Interviewer: The target is a bacterial site-specific integrase, possibly just one domain of it: MPARSGRRRFGRVRKLPSGRWQARYPGPDGRDRAAPSTFATKTDAARFLAAVEVDMGRGVWLDPLRSGVTLREYSQAWLAERTVRGRRLAVRTRETYQHSLDRWVLPTLGSLPLDRITPAAVRRWHAETSAATGPTATRQAYALLHAVLATAVADDALPRNPCRITGAGQARSDERPLLDLDQVQHLSANMPENLRGFVELAFWAHLRLGELLALRIGDIDMDDGTVTVQRQVVETNAGPVESPPKAGSQRVVHLPPQGVSALAAHLKTRSPALPTARLFVRRDGRALRAHHVHAAWSTSRRAAGLPDVHLHDLRHAGLTLAAQSGATLAEVMRRAGHSSSRAAMIYQHAAEQRDAEVAACLGQLAAGTTPNRTGT

The starting minibinder is: MSSEELRRIKMEYTAGQIYGLAKMLKKAKASGAPPEEIEEIKAYLRKNIRIYKENYGEELDELL

Computed backbone of the complex, before any changes:
Amino acid sequence: MPARSGRRRFGRVRKLPSGRWQARYPGPDGRDRAAPSTFATKTDAARFLAAVEVDMGRGVWLDPLRSGVTLREYSQAWLAERTVRGRRLAVRTRETYQHSLDRWVLPTLGSLPLDRITPAAVRRWHAETSAATGPTATRQAYALLHAVLATAVADDALPRNPCRITGAGQARSDERPLLDLDQVQHLSANMPENLRGFVELAFWAHLRLGELLALRIGDIDMDDGTVTVQRQVVETNAGPVESPPKAGSQRVVHLPPQGVSALAAHLKTRSPALPTARLFVRRDGRALRAHHVHAAWSTSRRAAGLPDVHLHDLRHAGLTLAAQSGATLAEVMRRAGHSSSRAAMIYQHAAEQRDAEVAACLGQLAAGTTPNRTGT
Amino acid sequence: MSSEELRRIKMEYTAGQIYGLAKMLKKAKASGAPPEEIEEIKAYLRKNIRIYKENYGEELDELL
């Protein structure tokens, strides 16, 4: 009997009826894998198999079975196994992510194998989603898609993350619509009288919701025009809890004349009151809760024609205005109650747009053109 | 707003606090409130009177 000639070949090639060549090989788990495309020649198919064998030996092989799985299948496993800082996602968080995937991501991308989700497919999906819903839902859906596909890259199911739209998944304050002074005044004016000062202080003193809820009459110094921030209220399942502010966020904030005037108007509705009394209460004098503020805010933003503005946007707009007025990074941090310069830099990046506007106005004046509104 | 208008707003607030706290003190004494509550009202009333005299007393004289 003639001795069998040859070496063990890694994988196999087959000529298809089209005349093209298919390459297949066993993965490290023994499961069959196929090349992602067919080849014009047998030599090209064999070259592919040799490259795969080398990649497996070097530990850089990408598993096409994982890249062949659909986004729907992969994202379901991803949600079940996802950890953040070593902890599984809370049930409520998983349900929120599942809802966003089901509503915005999976209807168009869910049946695609991971390797068919190209940067172009992501851009098209993002444009369609942006047209179908608001910017917050679109941003959240994109961030979630990016996180799922980043895990797919880490699992060697993709060579690169196809989510390449700069800034699309980030909730950056420099990317949010900036409220102007007229918009803040409209929002304030449409609040109930007992809550106009609440909106004004959120803007002029840059206070968080919990800090505003915790303010007492004694925290206000009308003569110096200051607000002392030394407490917060946190809503818990058991109800509101007063606590100290986060470390480094206790502060005194000076108000501009507009802020002092708004406080004076509010305090007329609270007078007389002792220093330990809450600054903001319900119209009947009962304790104000966060949901009472959100309810009034919902009515106010609708009446002001600004249905997409969040209460937190007042703080962002006020800090951006402070940065635009020439405040240093350290001054913005102190007013905001931030211990990190990274958070404050967001507001200073937004202020750089103001310098470009000044330069444009200078150019128009030098050309004899009066600056005006464009695009109306 | 002018600094004069802002100063008037601050003065009127302080005057309103003095009047309101004086009424609160009278009511608390008549109802037999705890001594610590009465002293809290008195202390805050004295503070507002001091602020008014020190910062706004000249303007009050002009109004009279």
């Amino acid at each position: 009997m003639p001795a069998r000639s040859g070496r063990r070949r890694f994988g196999r090639v087959r000529k298809l009826p089209s005349g093209r060549w298919q390459a297949r090989y066993p993965g490290p788990d023994g499961r069959d894998r196929a090349a992602p495309s067919t080849f014009a020649t047998k030599t090209d198919a064999a070259r592919f198999l040799a490259a795969v064998e080398v990649d497996m030996g070097r530990g850089v092989w990408l598993d096409p079975l994982r890249s062949g799985v659909t986004l729907r299948e992969y994202s379901q496993a991803w949600l079940a196994e996802r950890t953040v800082r070593g902890r599984r996602l809370a049930v409520r968080t998983r349900e929120t992510y599942q809802h966003s995937l089901d509503r915005w991501v999976l209807p168009t991308l869910g049946s695609l194998p991971l390797d068919r989700i190209t940067p172009a497919a992501v851009r098209r999906w993002h444009a369609e989603t942006s047209a179908a819903t608001g910017p917050t839902a679109t941003r959240q859906a994109y961030a979630l898609l990016h996180a799922v596909l980043a895990t797919a890259v880490a699992d060697d199911a993709l060579p690169r993350n196809p989510c390449r739209i700069t800034g699309a998944g980030q909730a950056r304050s420099d990317e949010r619509p900036l409220l102007d002074l007229d918009q803040v005044q409209h929002l304030s004016a449409n609040m109930p009288e007992n809550l106009r000062g609440f909106v004004e202080l959120a803007f002029w003193a840059h206070l968080r919701l919990g800090e505003l809820l915790a303010l007492r009459i004694g925290d206000i110094d009308m003569d110096d025009g200051t607000v002392t921030v030394q407490r917060q209220v946190v809503e818990t399942n058991a109800g509101p809890v007063e606590s100290p502010p986060k470390a480094g966020s206790q502060r005194v904030v000076h108000l501009p004349p507009q802020g002092v005037s708004a406080l004076a108007a509010h305090l007329k509705t609270r007078s007389p009151a002792l220093p330990t009394a809450r600054l903001f209460v319900r119209r009947d004098g009962r304790a104000l809760r966060a949901h009472h503020v959100h309810a009034a805010w919902s009515t106010s933003r609708r009446a002001a024609g600004l249905p997409d503005v969040h209460l937190h946007d007042l703080r962002h707009a006020g800090l951006t205005l402070a940065a635009q007025s020439g405040a240093t990074l350290a001054e913005v941090m102190r007013r905001a109650g931030h211990s990190s310069s990274r958070a404050a830099m967001i507001y200073q990046h937004a202020a750089e747009q103001r310098d470009a506007e000044v330069a444009a106005c200078l150019g128009q004046l030098a050309a004899g053109t009066t600056p005006n509104r464009t695009g109306t | 707003m002018s600094s004069e208008e802002l100063r008037r707003i601050k003065m009127e607030y302080t005057a309103g606090q003095i009047y309101g706290l004086a009424k609160m003190l009278k009511k608390a004494k008549a109802s037999g409130a705890p001594p610590e509550e009465i002293e809290e009202i008195k202390a805050y009333l004295r503070k507002n009177i001091r602020i008014y005299k020190e910062n706004y007393g000249e303007e009050l004289d002009e109004l009279l």

Designer: All structures and binding effects here are computed predictions, not measurements.

Interviewer: What happens with K to R at binder position 42?

Designer: Predicted affinity is about the same. Neither side chain at this helix 2 position makes steady contact with the target, and both are positively charged. Binder L21 picks up a contact with target P272, but the starting design remains our template, the best so far.

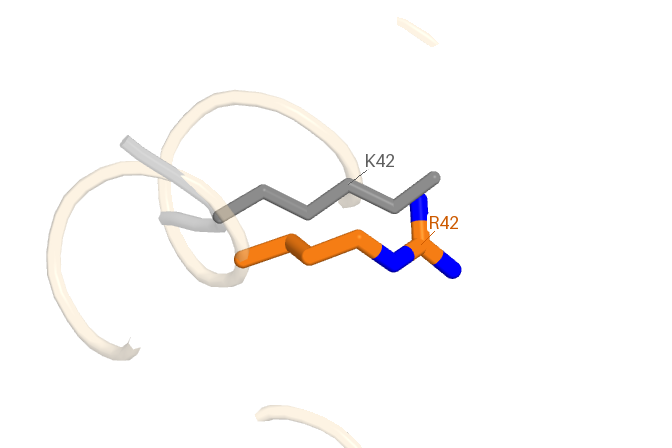
K to R at position 42, with the old side chain gray and the new one orange; target residues, blue in the close-ups, are too distant to appear here. In every panel, a dashed line is a polar contact in that particular model; the description keeps to bonds found in a majority of the models.

Interviewer: How about K to Q at position 10 with M to Q at position 24?

Designer: The pair is predicted to impair binding severely. In helix 1, K10 hydrogen-bonds to the backbone of target D223 and rests against V260, while M24 lies against target P272 and L274. The mutant has no reliable bound pose. Glutamine is shorter than lysine and more polar than methionine, so either replacement could be responsible.

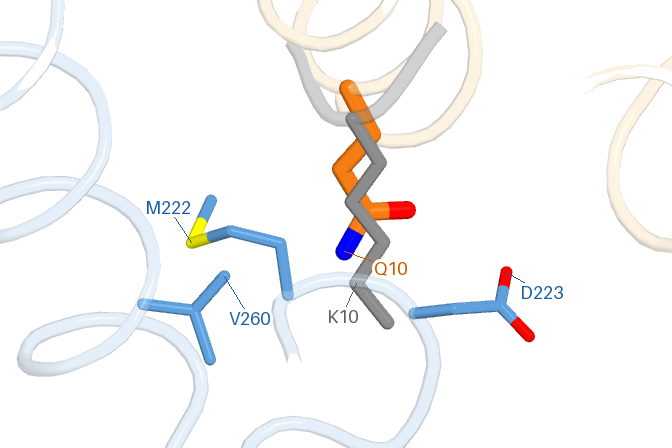
K to Q at position 10, overlaid on the earlier pose, with target M222, D223 and V260.

Interviewer: And E to A at position 40?

Designer: That is a predicted gain, and it becomes the template. Both side chains sit against target L274 from helix 2, but alanine probably suits this greasy neighbor better than a charged carboxylate does. Elsewhere, binder K10 adds packing against target D223, and binder M24 loses touch with target L274.

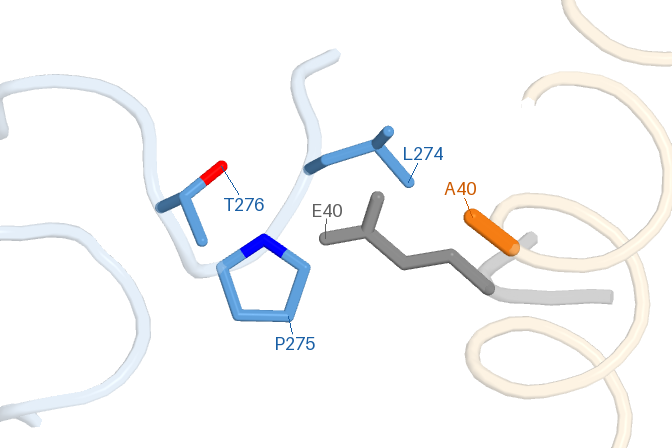
E to A at position 40, with target L274, P275 and T276.

Interviewer: What does Y to F at position 13 do?

Designer: It is computed to be neutral, so the template stays. Either ring reaches from helix 1 to target M222 and L267, which suggests that the tyrosine hydroxyl contributes little here.

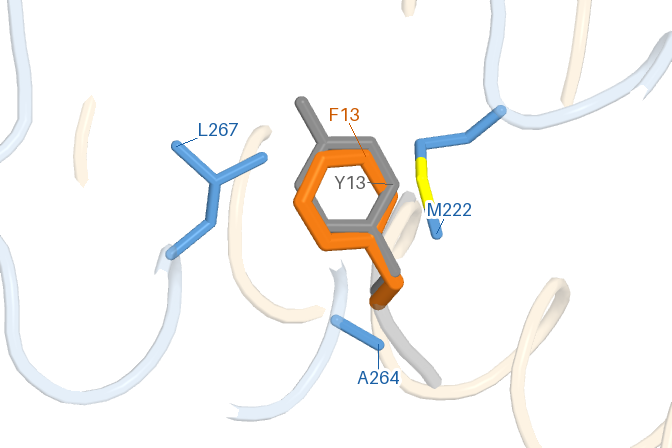
Y to F at position 13, with target M222, A264 and L267.

Interviewer: Take G to M at position 20 together with L to M at position 60.

Designer: Predicted affinity falls sharply. G20, in helix 1, only grazes target P272, and L60, in a binder loop, has no lasting target contact. The mutant cannot be placed on the target with confidence. Added bulk at position 20 might crowd the interface, but this pair cannot separate the two effects.

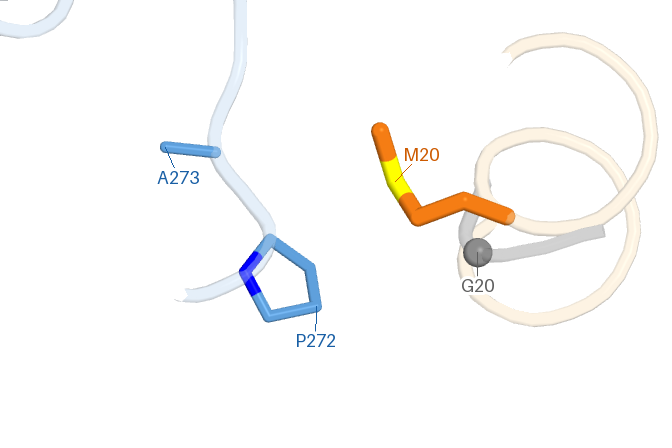
G to M at position 20, with target P272 and A273.

Interviewer: What about Y to F at position 56?

Designer: This brings a large predicted loss. Y56, in helix 2, hydrogen-bonds to target D223. Phenylalanine lacks the hydroxyl and keeps no steady target contact, and binder K10 also stops packing against D223. The same chemical change is tolerated at position 13, so the difference is probably that this hydroxyl has a partner.

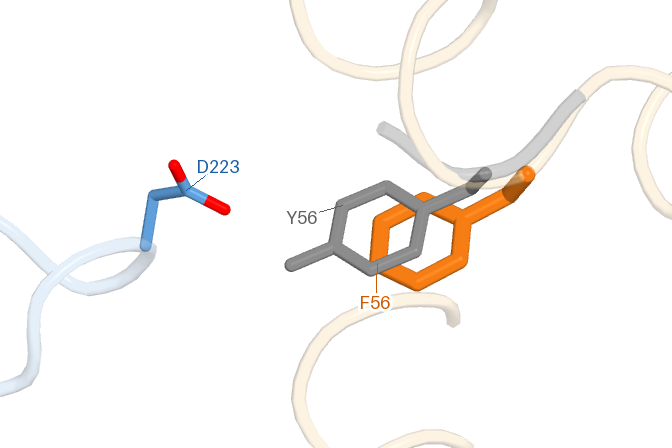
Y to F at position 56, with target D223.

Interviewer: Suppose we combine L to V at position 6 and K to Y at position 10.

Designer: The combination is computed to be strongly unfavorable, and the binder shifts. In helix 1, L6 lies against target P257 and V260, whereas V6 meets S261. Y10 touches target M222 but loses the lysine's hold on D223 and V260. Binder I9 and Q17 find new contacts, while Y13 leaves target M222 and A40 leaves target L274. Either replacement might trigger the move.

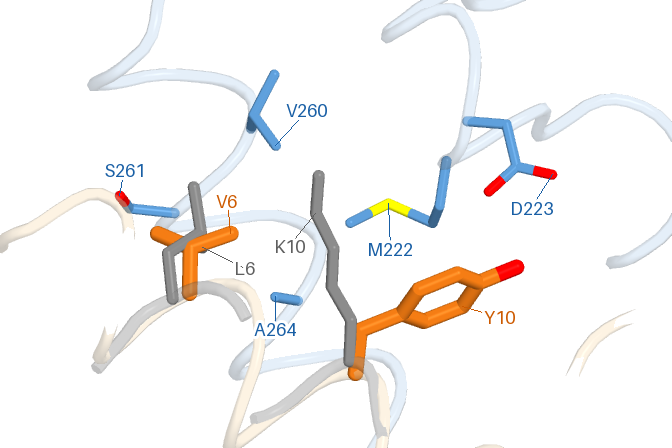
K to Y at position 10 and L to V at position 6, with the old binder overlaid on the new pose, near target M222, D223, V260, S261 and A264.

Interviewer: How does Y to H at position 13 fare?

Designer: It is predicted to improve binding, and we carry it forward. Histidine touches target M222 and L267, just as tyrosine and phenylalanine do. Its smaller, more polar ring may fit this spot better, but the contacts alone do not explain the gain.

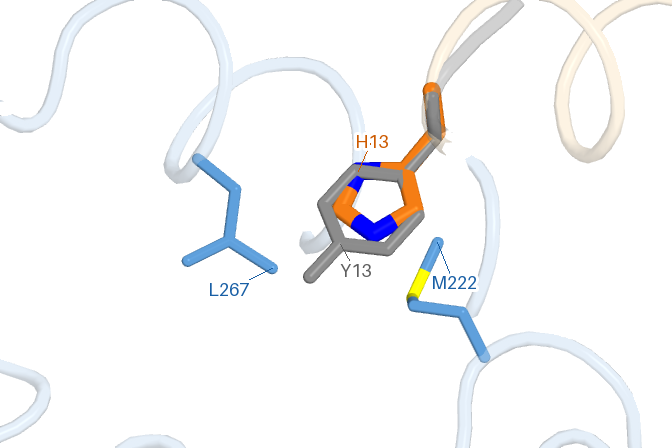
Y to H at position 13, with target M222 and L267.

Interviewer: And M to F at position 24 with Y to L at position 44?

Designer: Together they give a steep predicted loss. In the template, M24 rests on target P272 and A273, and Y44, in helix 2, on target P275. No dependable pose emerges for the mutant. A rigid ring replaces a flexible chain at one site and a branched chain replaces a ring at the other, so either could spoil the fit against this target loop.

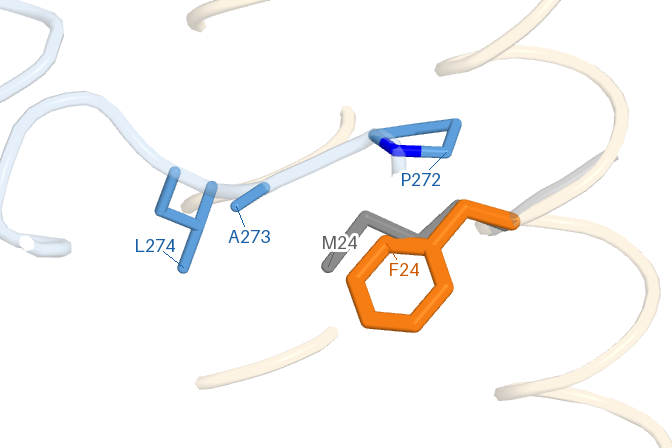
M to F at position 24, overlaid on the earlier pose, with target P272, A273 and L274.

Interviewer: What if G to M at position 20 is made alone?

Designer: Predicted affinity falls. Methionine presses against target P272, which glycine only brushes, yet the extra contact does not pay. There may be little room where helix 1 passes this loop. The loss is milder than in the pair with position 60, though the template differs too.

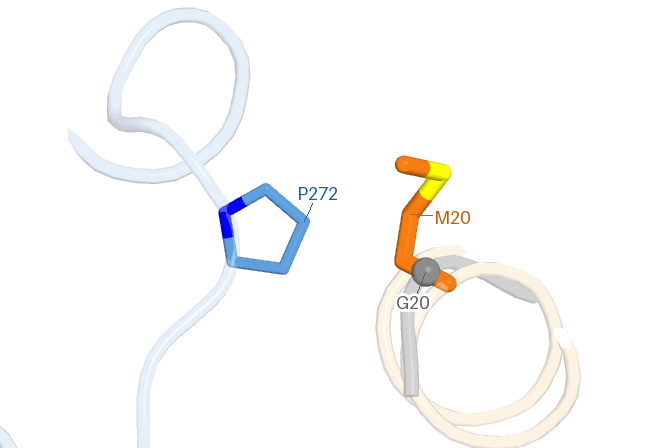
G to M at position 20, with target P272.

Interviewer: What comes of T to F at position 14?

Designer: Predicted binding is essentially unchanged, and we keep the template. T14, in helix 1, has no steady target contact, while F14 reaches target M222 and D223. Binder I51 also gains packing against D223 as binder K10 loses it, so these changes may offset each other.

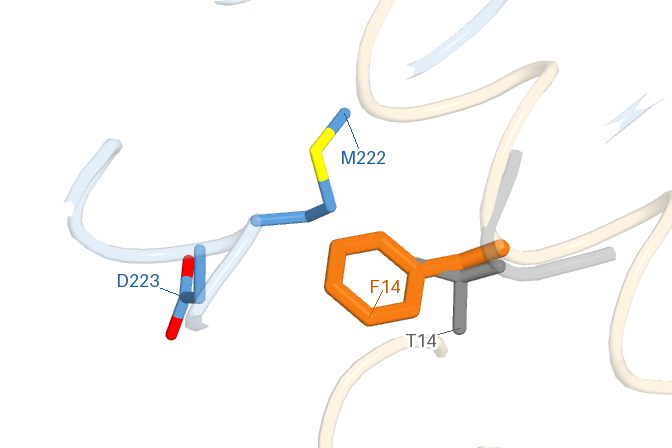
T to F at position 14, with target M222 and D223.

Interviewer: And T to F at position 14 plus Y to R at position 19?

Designer: This mutant is computed to be favorable, and both replacements enter the template. The contact changes match those of F14 alone. That points to R19 as the difference, at least alongside F14. Yet neither tyrosine nor arginine at this helix 1 position steadily touches the target, so any effect is presumably indirect, perhaps through charge or the binder's own stability.

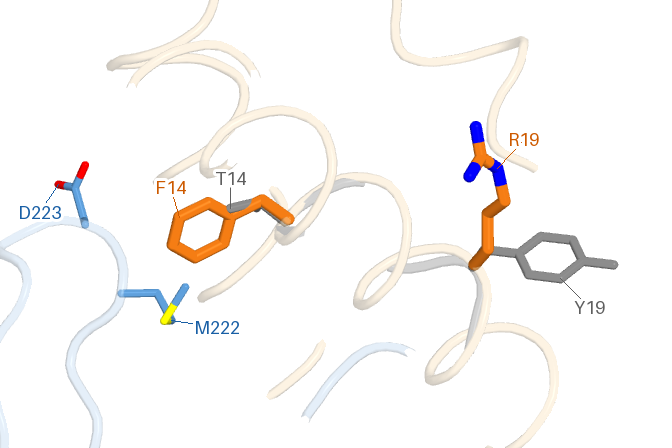
T to F at position 14 and Y to R at position 19, with target M222 and D223.

Interviewer: What about K to D at position 10?

Designer: It is predicted to impair binding drastically. K10 bonds to the backbone of target D223 and leans on V260; with aspartate, no convincing pose remains. Aspartate is short, cannot donate that hydrogen bond, and would bring negative charge near D223. Every mutant lacking this lysine fares badly in the predictions, and this one isolates the position.

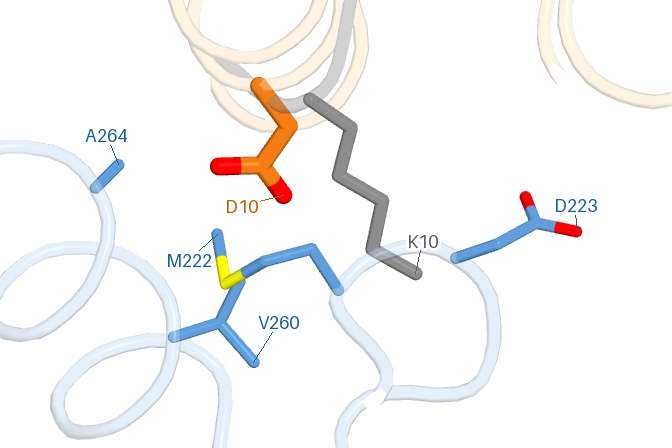
K to D at position 10, overlaid on the earlier pose, with target M222, D223, V260 and A264.

Interviewer: And L to D at position 6?

Designer: That is a predicted loss. Leucine nestles against target P257 and V260, while aspartate hardly reaches them. A short, charged side chain is probably a poor match for this nonpolar patch.

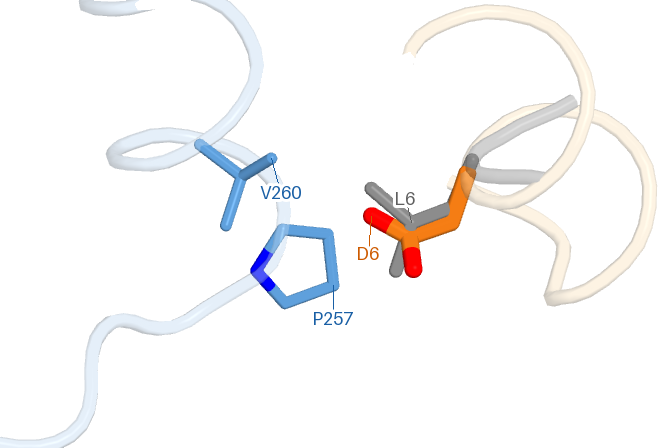
L to D at position 6, with target P257 and V260.

Interviewer: What does Y to F at position 44 do?

Designer: Predicted affinity drops steeply. Both rings lie against target P275, so the contacts do not account for it. The hydroxyl seems to matter, although it shows no hydrogen bond to the target.

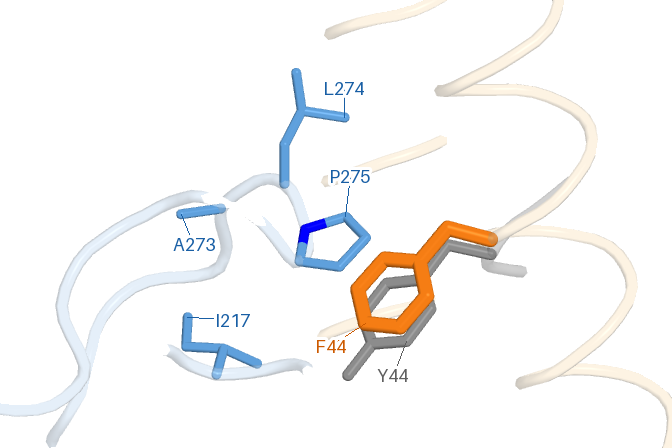
Y to F at position 44, with target I217, A273, L274 and P275.

Interviewer: Which design comes out best overall?

Designer: The one combining E to A at position 40, Y to H at position 13, T to F at position 14 and Y to R at position 19. It has a confidently modelled interface and is predicted to bind far better than the start. Its sequence is: MSSEELRRIKMEHFAGQIRGLAKMLKKAKASGAPPEEIEAIKAYLRKNIRIYKENYGEELDELL

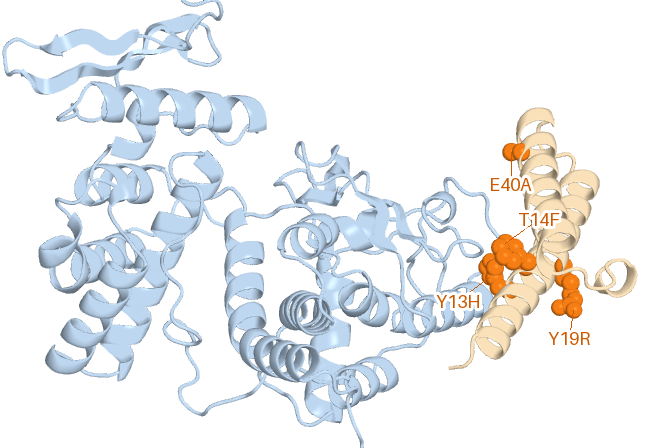
The final complex, with the target pale blue, the binder pale orange and side chains that differ from the start as orange spheres.

Interviewer: So what does this target want from a binder?

Designer: The predictions favor hydrogen-bond donors around target D223: binder K10 to its backbone, plus Y56 and N55, though N55 is untested. They favor a hydrophobic L6 against target P257 and V260, and histidine over the larger rings at position 13, against target M222 and L267. Along the target loop from P272 to P275, they favor a small G20, an uncharged A40 and tyrosine at 44, with M24 and I41 supplying nonpolar contact. F14 and R19 help as a pair.

They disfavor acidic side chains at binder positions 6, 10 and 40, bulk at 20, and removing the hydroxyl at 44 or 56.